# Mutating a minibinder against a staphylococcal alpha/beta hydrolase-fold protein

The binder covers a largely hydrophobic surface of an alpha/beta hydrolase-fold protein from Staphylococcus, made up of an exposed strand and the helices and loops around it. The binder has 63 residues, and its first strand pairs with that target strand.

Target sequence: MGSRYNEGQADQYLAWLTQQLIPILRKQYRISLDNKDLGISGASFGALVSIYALYKMPYYFGNYILISPSLWYPEFLSFMKMHRTISHRVNVYWYVGLKEGIKHTMRVKDMVPNSIEGEKVLKDSLKNPMSKLEFETSKTGIHRQRYFKKYFKKGLKVVYW

Starting binder: MIENVDLDDLDFDGGVAIIYPVDDSDPDKLPVRDDGSDDEDSPLVVYVDADGRRRRRAVVRRR

Co-folded model of the target and the binder:
């Protein structure tokens, strides 16, 4: 699965999400219309898509909850380094478990080192002094739903309360 | 169609969650929560699968 193919799929997915689904929900439900309050989140590849949205459409979502983003994915860290400036105010919570990928022999073993480097790259990209980035690790955290759910709930508290 | 689920039943499987703070200012729109709770503002979470076909919503309790 090449990076350009996945990048095109992410663009199409985010366009549909922001141009069709979100507007429908805002018309129907009693939810905030202020984009600075609108959040996007995911785990693994969903978190990768969320970082992609942060760099490609930084004015659309104000809040990001990034759970174990798959930063081992080819060329994604290089993509972040090419897109270094995010001037709009955003709040970011980023979690990764320190035991993620450590038993793999391929690219997935780079999960934790690339996440640490990626957080530094993102921190440097956030040029607005009101932007916030909270980075959290877990000594026992592995790439599993129980950790995703736990730290998603914590991300909600950090970002929204 | 958006399926109602508990937050603890929401598996993260390659899609994204869209998170909306509640805003009760327009009574002509549907309420997010209708359980008689007196909790503070609780966001609506809408999880969208990677292909966009399955959509699940959960109301997050502050506690």
């Amino acid at each position: 699965m090449g990076s350009r193919y996945n990048e095109g799929q992410a663009d199409q997915y985010l366009a549909w999400l922001t141009q069709q689904l979100i507007p429908i929900l805002r018309k129907q439900y009693r939810i905030s219309l202020d984009n600075k309050d609108l959040g996007i989140s995911g785990a693994s590849f969903g978190a990768l898509v969320s970082i992609y949205a942060l760099y490609k459409m930084p004015y659309y979502f104000g809040n990001y909850i990034l759970i174990s983003p798959s930063l081992w994915y080819p060329e994604f860290l290089s993509f972040m380094k090419m897109h270094r400036t995010i001037s709009h105010r955003v709040n970011v919570y980023w979690y990764v478990g320190l035991k993620e990928g450590i038993k793999h022999t391929m690219r997935v073993k780079d999960m934790v080192p690339n996440s640490i480097e990626g957080e530094k790259v993102l921190k440097d990209s956030l040029k607005n002094p009101m932007s916030k980035l909270e980075f959290e690790t877990s000594k026992t955290g592995i790439h599993r739903q129980r950790y995703f759910k736990k730290y998603f709930k914590k991300g909600l508290k950090v970002v929204y309360w | 169609m958006i399926e109602n689920v508990d937050l603890d039943d929401l598996d993260f499987d390659g899609g994204v969650a869209i998170i909306y703070p509640v805003d009760d200012s327009d009574p002509d729109k549907l309420p997010v929560r209708d359980d008689g709770s007196d909790d503070e503002d609780s966001p609506l979470v809408v999880y969208v699968d990677a292909d966009g076909r399955r959509r699940r919503r959960a109301v997050v309790r502050r506690r």

All structures and changes in binding here are computed, not measured. Each variant is built on the working design, the best so far, and compared with it.

## R62L

The predicted effect of R62L on binding is negligible. Near the binder's C-terminus, leucine keeps the arginine's contact with target Trp161 and adds Leu156. Binder Ile19 gains a backbone hydrogen bond to Tyr160 while Asp41 loses one to Trp161, so the changes may cancel. Arg62 stays.

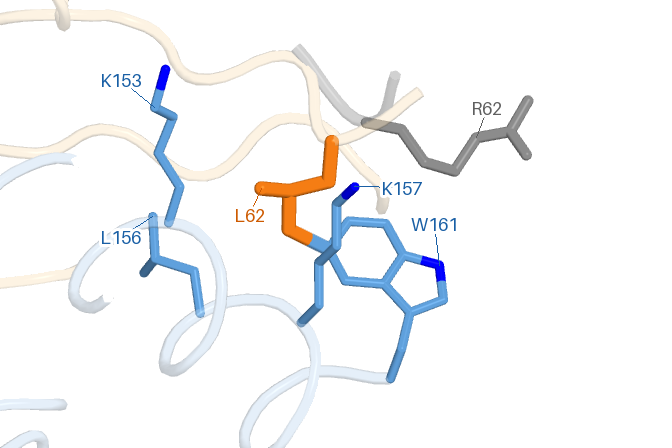
R62L beside target Leu156 and Trp161, with the old side chain in gray, the new one in orange and target residues in blue. These views use one predicted model apiece and draw its polar contacts as dashes; the text follows the consensus of the predictions, so the two can differ.

## G15H

G15H makes predicted binding far weaker. Binder Gly15, in the loop before the first strand, only grazes target Tyr13, Ser41, Gly42 and Gly46. With histidine, no reliable bound arrangement emerges. The site probably lacks room for a ring, or needs glycine's backbone flexibility. Gly15 stays.

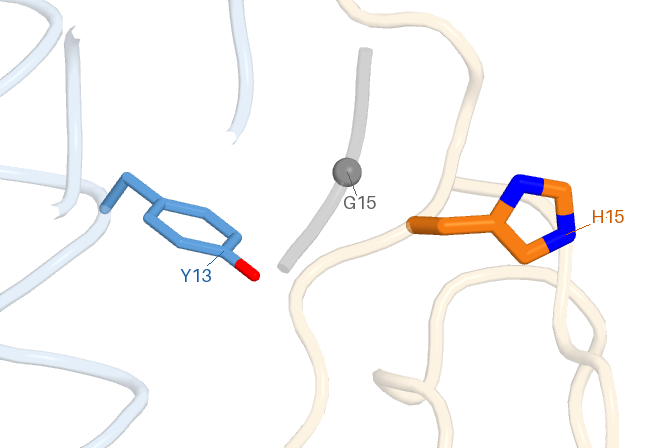
G15H with target Tyr13.

## D11N

D11N is a predicted gain for binding. In this binder loop, aspartate lies against target Gln145 and forms a salt bridge with Lys149. Asparagine keeps the Gln145 contact and hydrogen-bonds to the lysine. The contacts alone do not explain the gain, though a neutral amide may be cheaper to shield from water. D11N enters the working design.

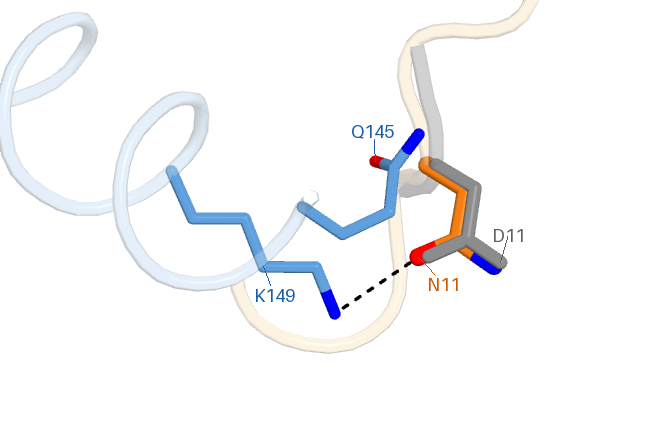
D11N with target Gln145 and Lys149.

## P21R

With P21R, modelled engagement of the target improves. At the end of the binder's first strand, arginine preserves proline's backbone pairing with target Ser32. It adds a salt bridge to Asp37 and a hydrogen bond to the Tyr160 backbone, which plausibly account for the gain. Elsewhere, binder Ile2 meets target Leu25 and Val48 meets Leu17, while Leu44 leaves Ile31. P21R is carried forward.

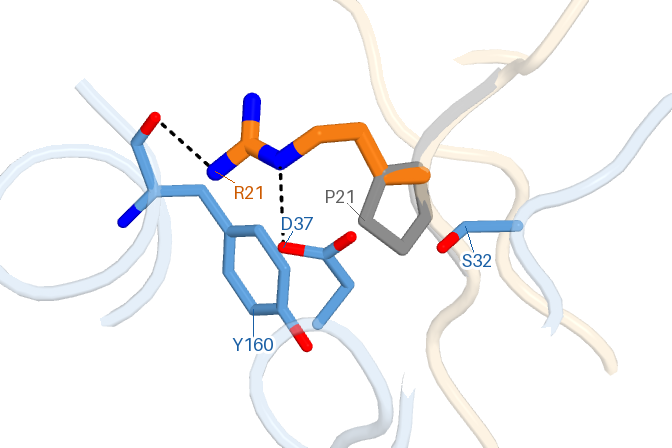
P21R with target Ser32, Asp37 and Tyr160.

## Y20L

Y20L makes no appreciable difference to predicted binding. Tyrosine on the binder's first strand rests against target Ile22, Leu25, Ile31 and Leu38, and leucine retains all but Ile22. This patch seems to need hydrophobic bulk more than a ring or hydroxyl. Tyr20 stays.

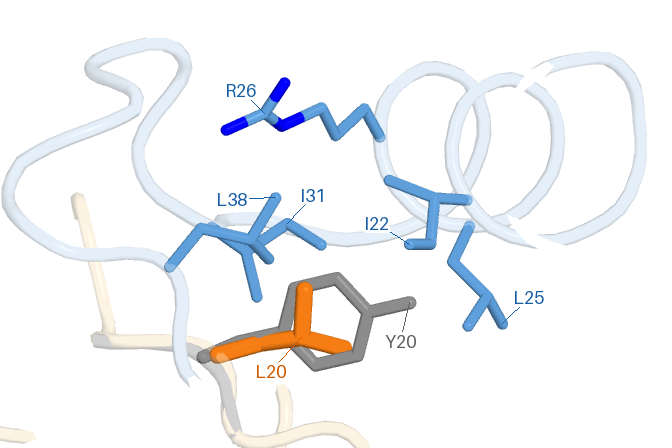
Y20L with target Ile22, Leu25, Ile31 and Leu38.

## V46F

V46F is a predicted loss for binding. Valine on the binder's second strand touches target Leu25, and phenylalanine also reaches Tyr29. Binder Pro43 gains target Tyr160, but Ile2 loses Leu25, Phe12 loses Gly42 and Lys29 loses Lys27. The larger ring may nudge the binder out of its fit. Val46 stays.

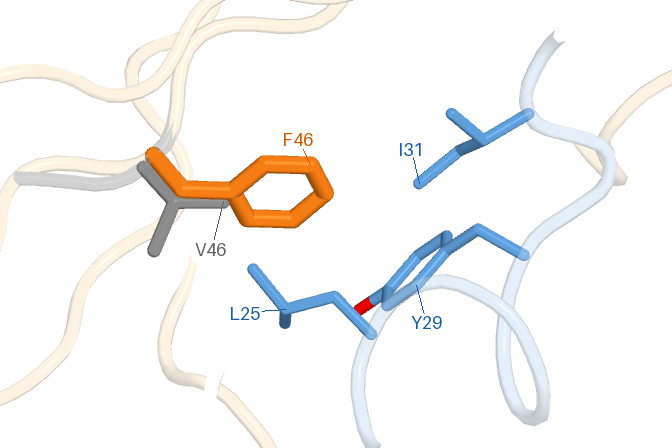
V46F with target Leu25 and Tyr29.

## P43L

Computed binding improves with P43L. Proline on the binder's second strand meets only target Trp161, whereas leucine spans Leu156, Tyr160 and Trp161, probably covering this hydrophobic cluster more fully. Binder Leu44 also regains Ile31, and Arg62 hydrogen-bonds to the Trp161 backbone. P43L joins the working design.

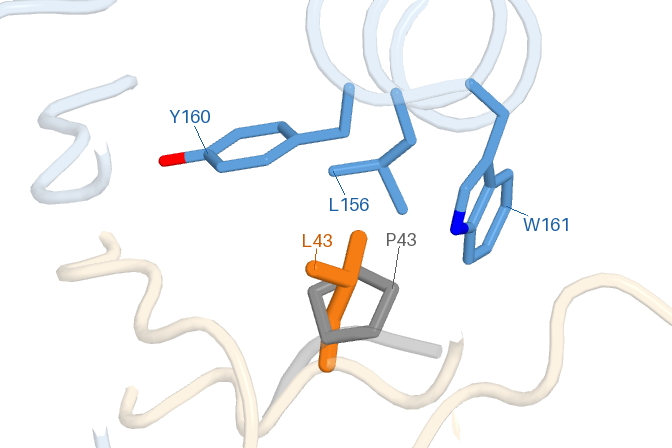
P43L with target Leu156, Tyr160 and Trp161.

## V16T

V16T leaves predicted binding about the same. On the binder's first strand, threonine resembles valine in shape and likewise contacts target Tyr13, Ile40, Gly46 and Val49. It adds hydrogen bonding to Tyr13, but binder Asp49 loses its own bond to that tyrosine, perhaps an even trade. Val16 stays.

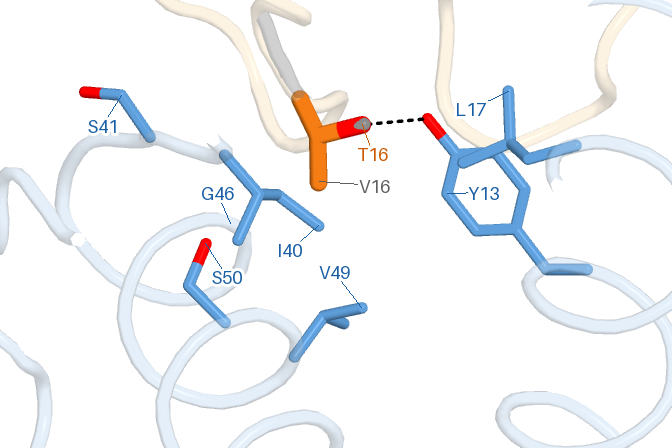
V16T with target Tyr13, Ile40, Gly46 and Val49.

## V48I

V48I is binding-neutral in the prediction. Binder Val48, on the second strand, makes a backbone hydrogen bond to target Tyr13 and sits against Tyr13, Trp16 and Leu17. Isoleucine keeps these and extends to Leu21, with no evident benefit. Val48 stays.

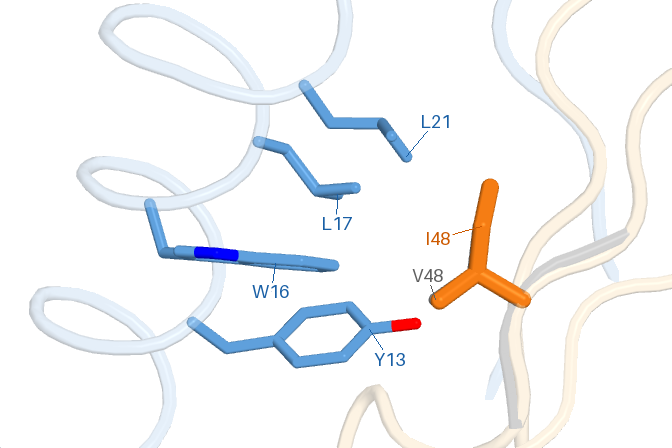
V48I with target Tyr13, Trp16, Leu17 and Leu21.

## D51L

Modelled engagement with D51L is comparable to that of the working design. Neither aspartate nor leucine in this binder loop touches the target consistently, so the new hydrophobic group has little to bury against. Binder Val48 also loses its packing with target Tyr13. Asp51 stays.

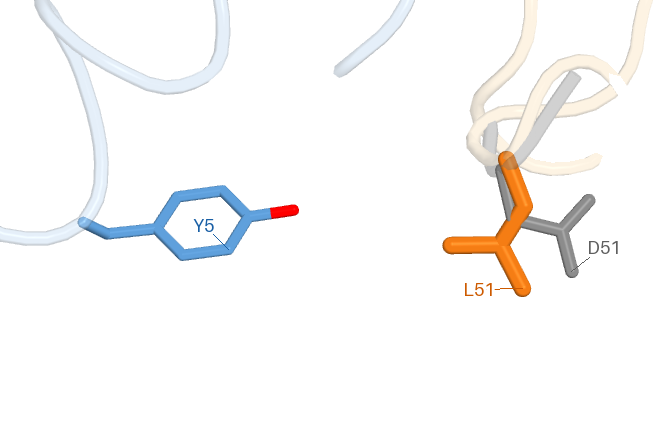
D51L with target Tyr5.

## N11Q

N11Q makes predicted binding neither stronger nor weaker. The longer glutamine still lies against target Gln145 but gives up the hydrogen bond to Lys149. That bond therefore looks dispensable, suggesting that the earlier gain at this binder position came from removing the negative charge. Asn11 stays.

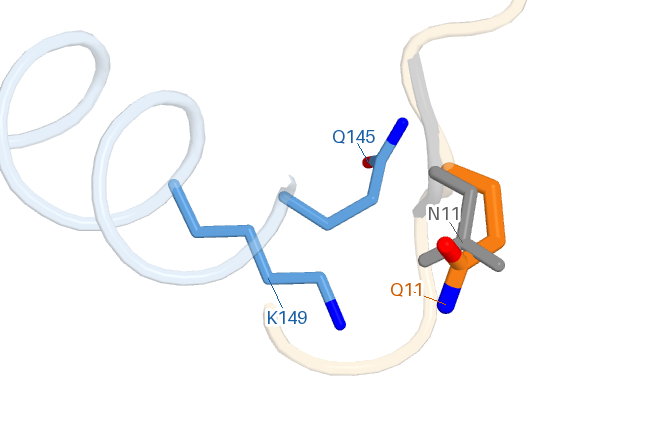
N11Q with target Gln145 and Lys149.

## V48S

V48S is predicted to be neutral for binding. Serine keeps the backbone hydrogen bond to target Tyr13 and the contact with Trp16, but loses valine's packing with Tyr13 and Leu17. Binder Arg55 picks up Leu21. As isoleucine is also tolerated, the backbone may matter more here than the side chain. Val48 stays.

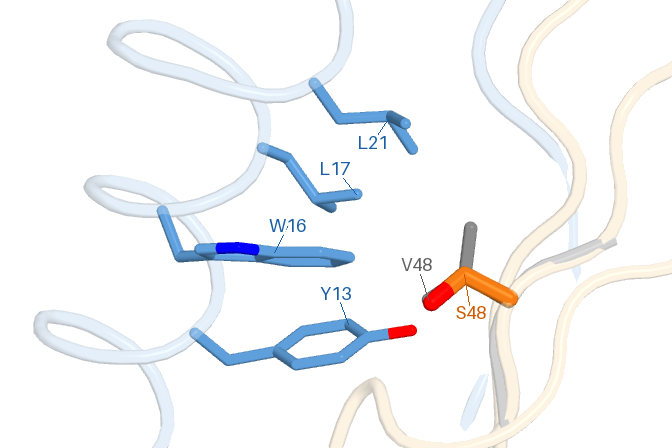
V48S with target Tyr13, Trp16, Leu17 and Leu21.

## A50V

A50V has little effect on computed binding. Alanine in this binder loop contacts target Tyr5, while valine merely brushes Tyr13. The position appears peripheral, with little to offer a branched side chain. Ala50 stays.

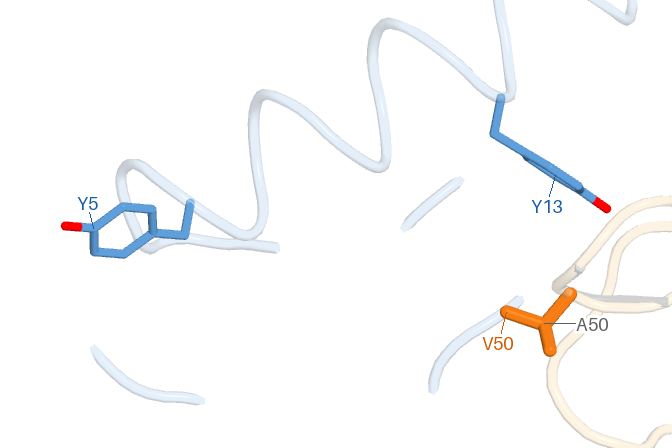
A50V with target Tyr5 and Tyr13.

## R62A

R62A leaves expected binding essentially unchanged. Alanine still touches target Trp161 but cannot make arginine's hydrogen bond to its backbone, and binder Val60 loses Leu156. Together with the leucine variant, this suggests that side-chain identity matters little at this end of the binder. Arg62 stays.

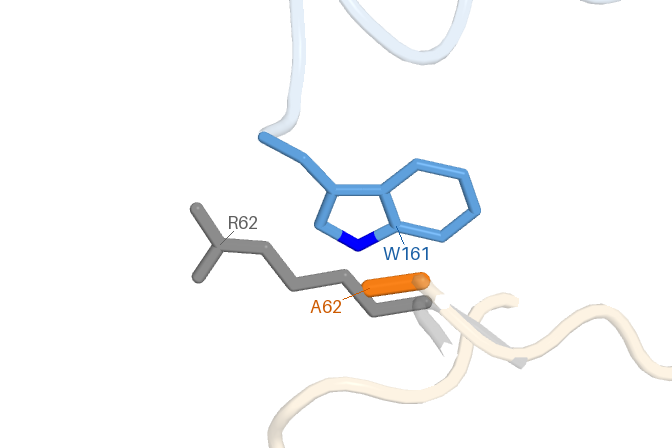
R62A with target Trp161.

## L30R

L30R is neither a gain nor a loss for predicted binding. Binder Leu30, in a loop, pairs its backbone with target Gln28 and Arg30 and leans on Tyr29. Arginine keeps all this and adds a hydrogen bond to Tyr29, which may be worth little in competition with water. Leu30 stays.

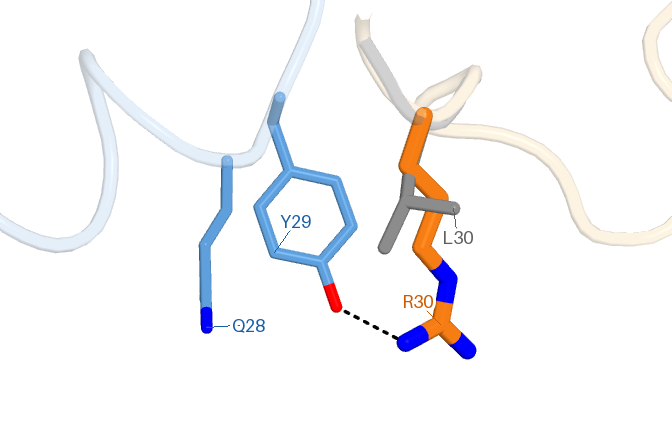
L30R with target Gln28 and Tyr29.

## V60M

Predicted engagement is about level after V60M. On the binder's third strand, methionine retains valine's contacts with target Leu156 and Trp161 and reaches Lys157. Binder Ile19 gains Ile40 while Leu7 loses Phe152, so packing seems redistributed more than improved. Val60 stays.

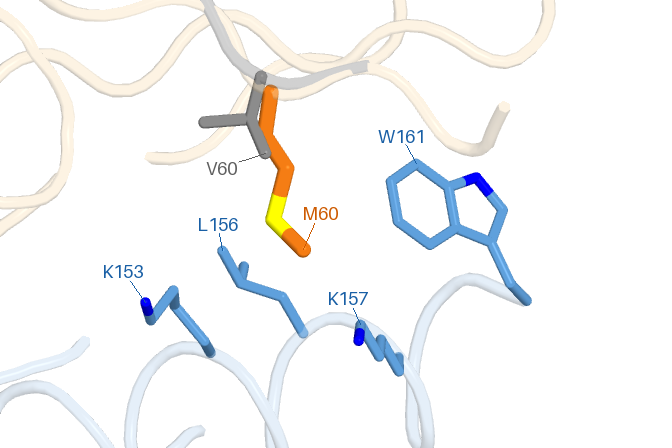
V60M with target Leu156, Lys157 and Trp161.

## I19M

I19M makes modelled binding no different. Binder Ile19, on the first strand, pairs with the backbone of target Gly39 and nestles against Phe152, Leu156 and Tyr160. Methionine preserves this and also touches Ile40, Ser41 and Ile65, but its flexibility may offset the wider reach. Ile19 stays.

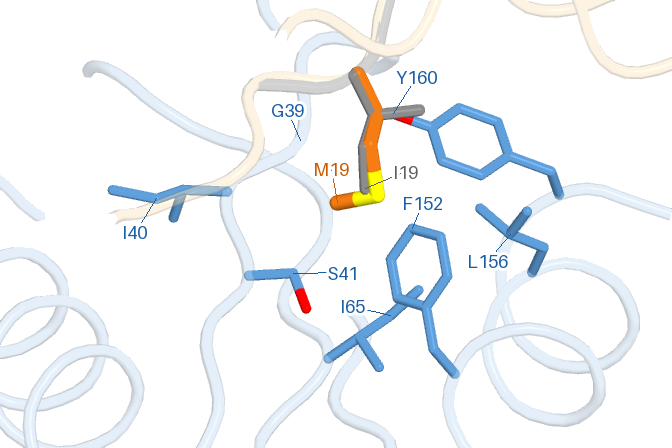
I19M with target Gly39, Ile40, Ser41, Ile65, Phe152, Leu156 and Tyr160.

## The final design

The best design is D11N/P21R/P43L. It is predicted to bind far better than the starting binder, and its interface is modelled with confidence.

Final binder: MIENVDLDDLNFDGGVAIIYRVDDSDPDKLPVRDDGSDDEDSLLVVYVDADGRRRRRAVVRRR

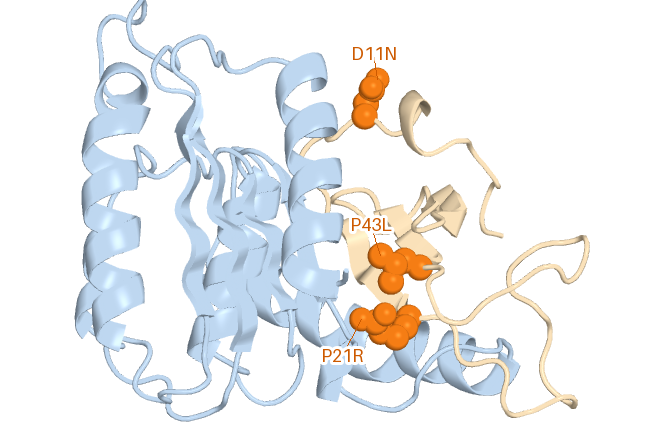
The final complex, with the target in pale blue, the binder in pale orange and the side chains that differ from the start as orange spheres.

## What this target wants from a binder

The predictions favor a binder strand whose backbone, at positions 17, 19 and 21, pairs with target Ser41, Gly39 and Ser32, followed by a loop that bonds to target Gln28 and Arg30. Hydrophobic side chains line both faces of the strand: binder Ile18 and Tyr20 meet the patch around target Ile22, while Ile19 joins Phe12 against target Phe152. Leucine serves about as well at binder position 20, as does methionine at 19.

Around this core, the predictions favor a neutral amide at binder position 11 beside target Gln145 and Lys149, arginine at 21 to reach Asp37, and leucine at 43 to cover Leu156, Tyr160 and Trp161.

They disfavor added bulk at binder positions 15 and 46, judging from histidine and phenylalanine respectively, so glycine and valine are the safer choices. The substitutions tried at 16, 30, 48, 50, 51, 60 and 62 change little. Extra contacts alone do not ensure stronger predicted binding, particularly when others are lost elsewhere.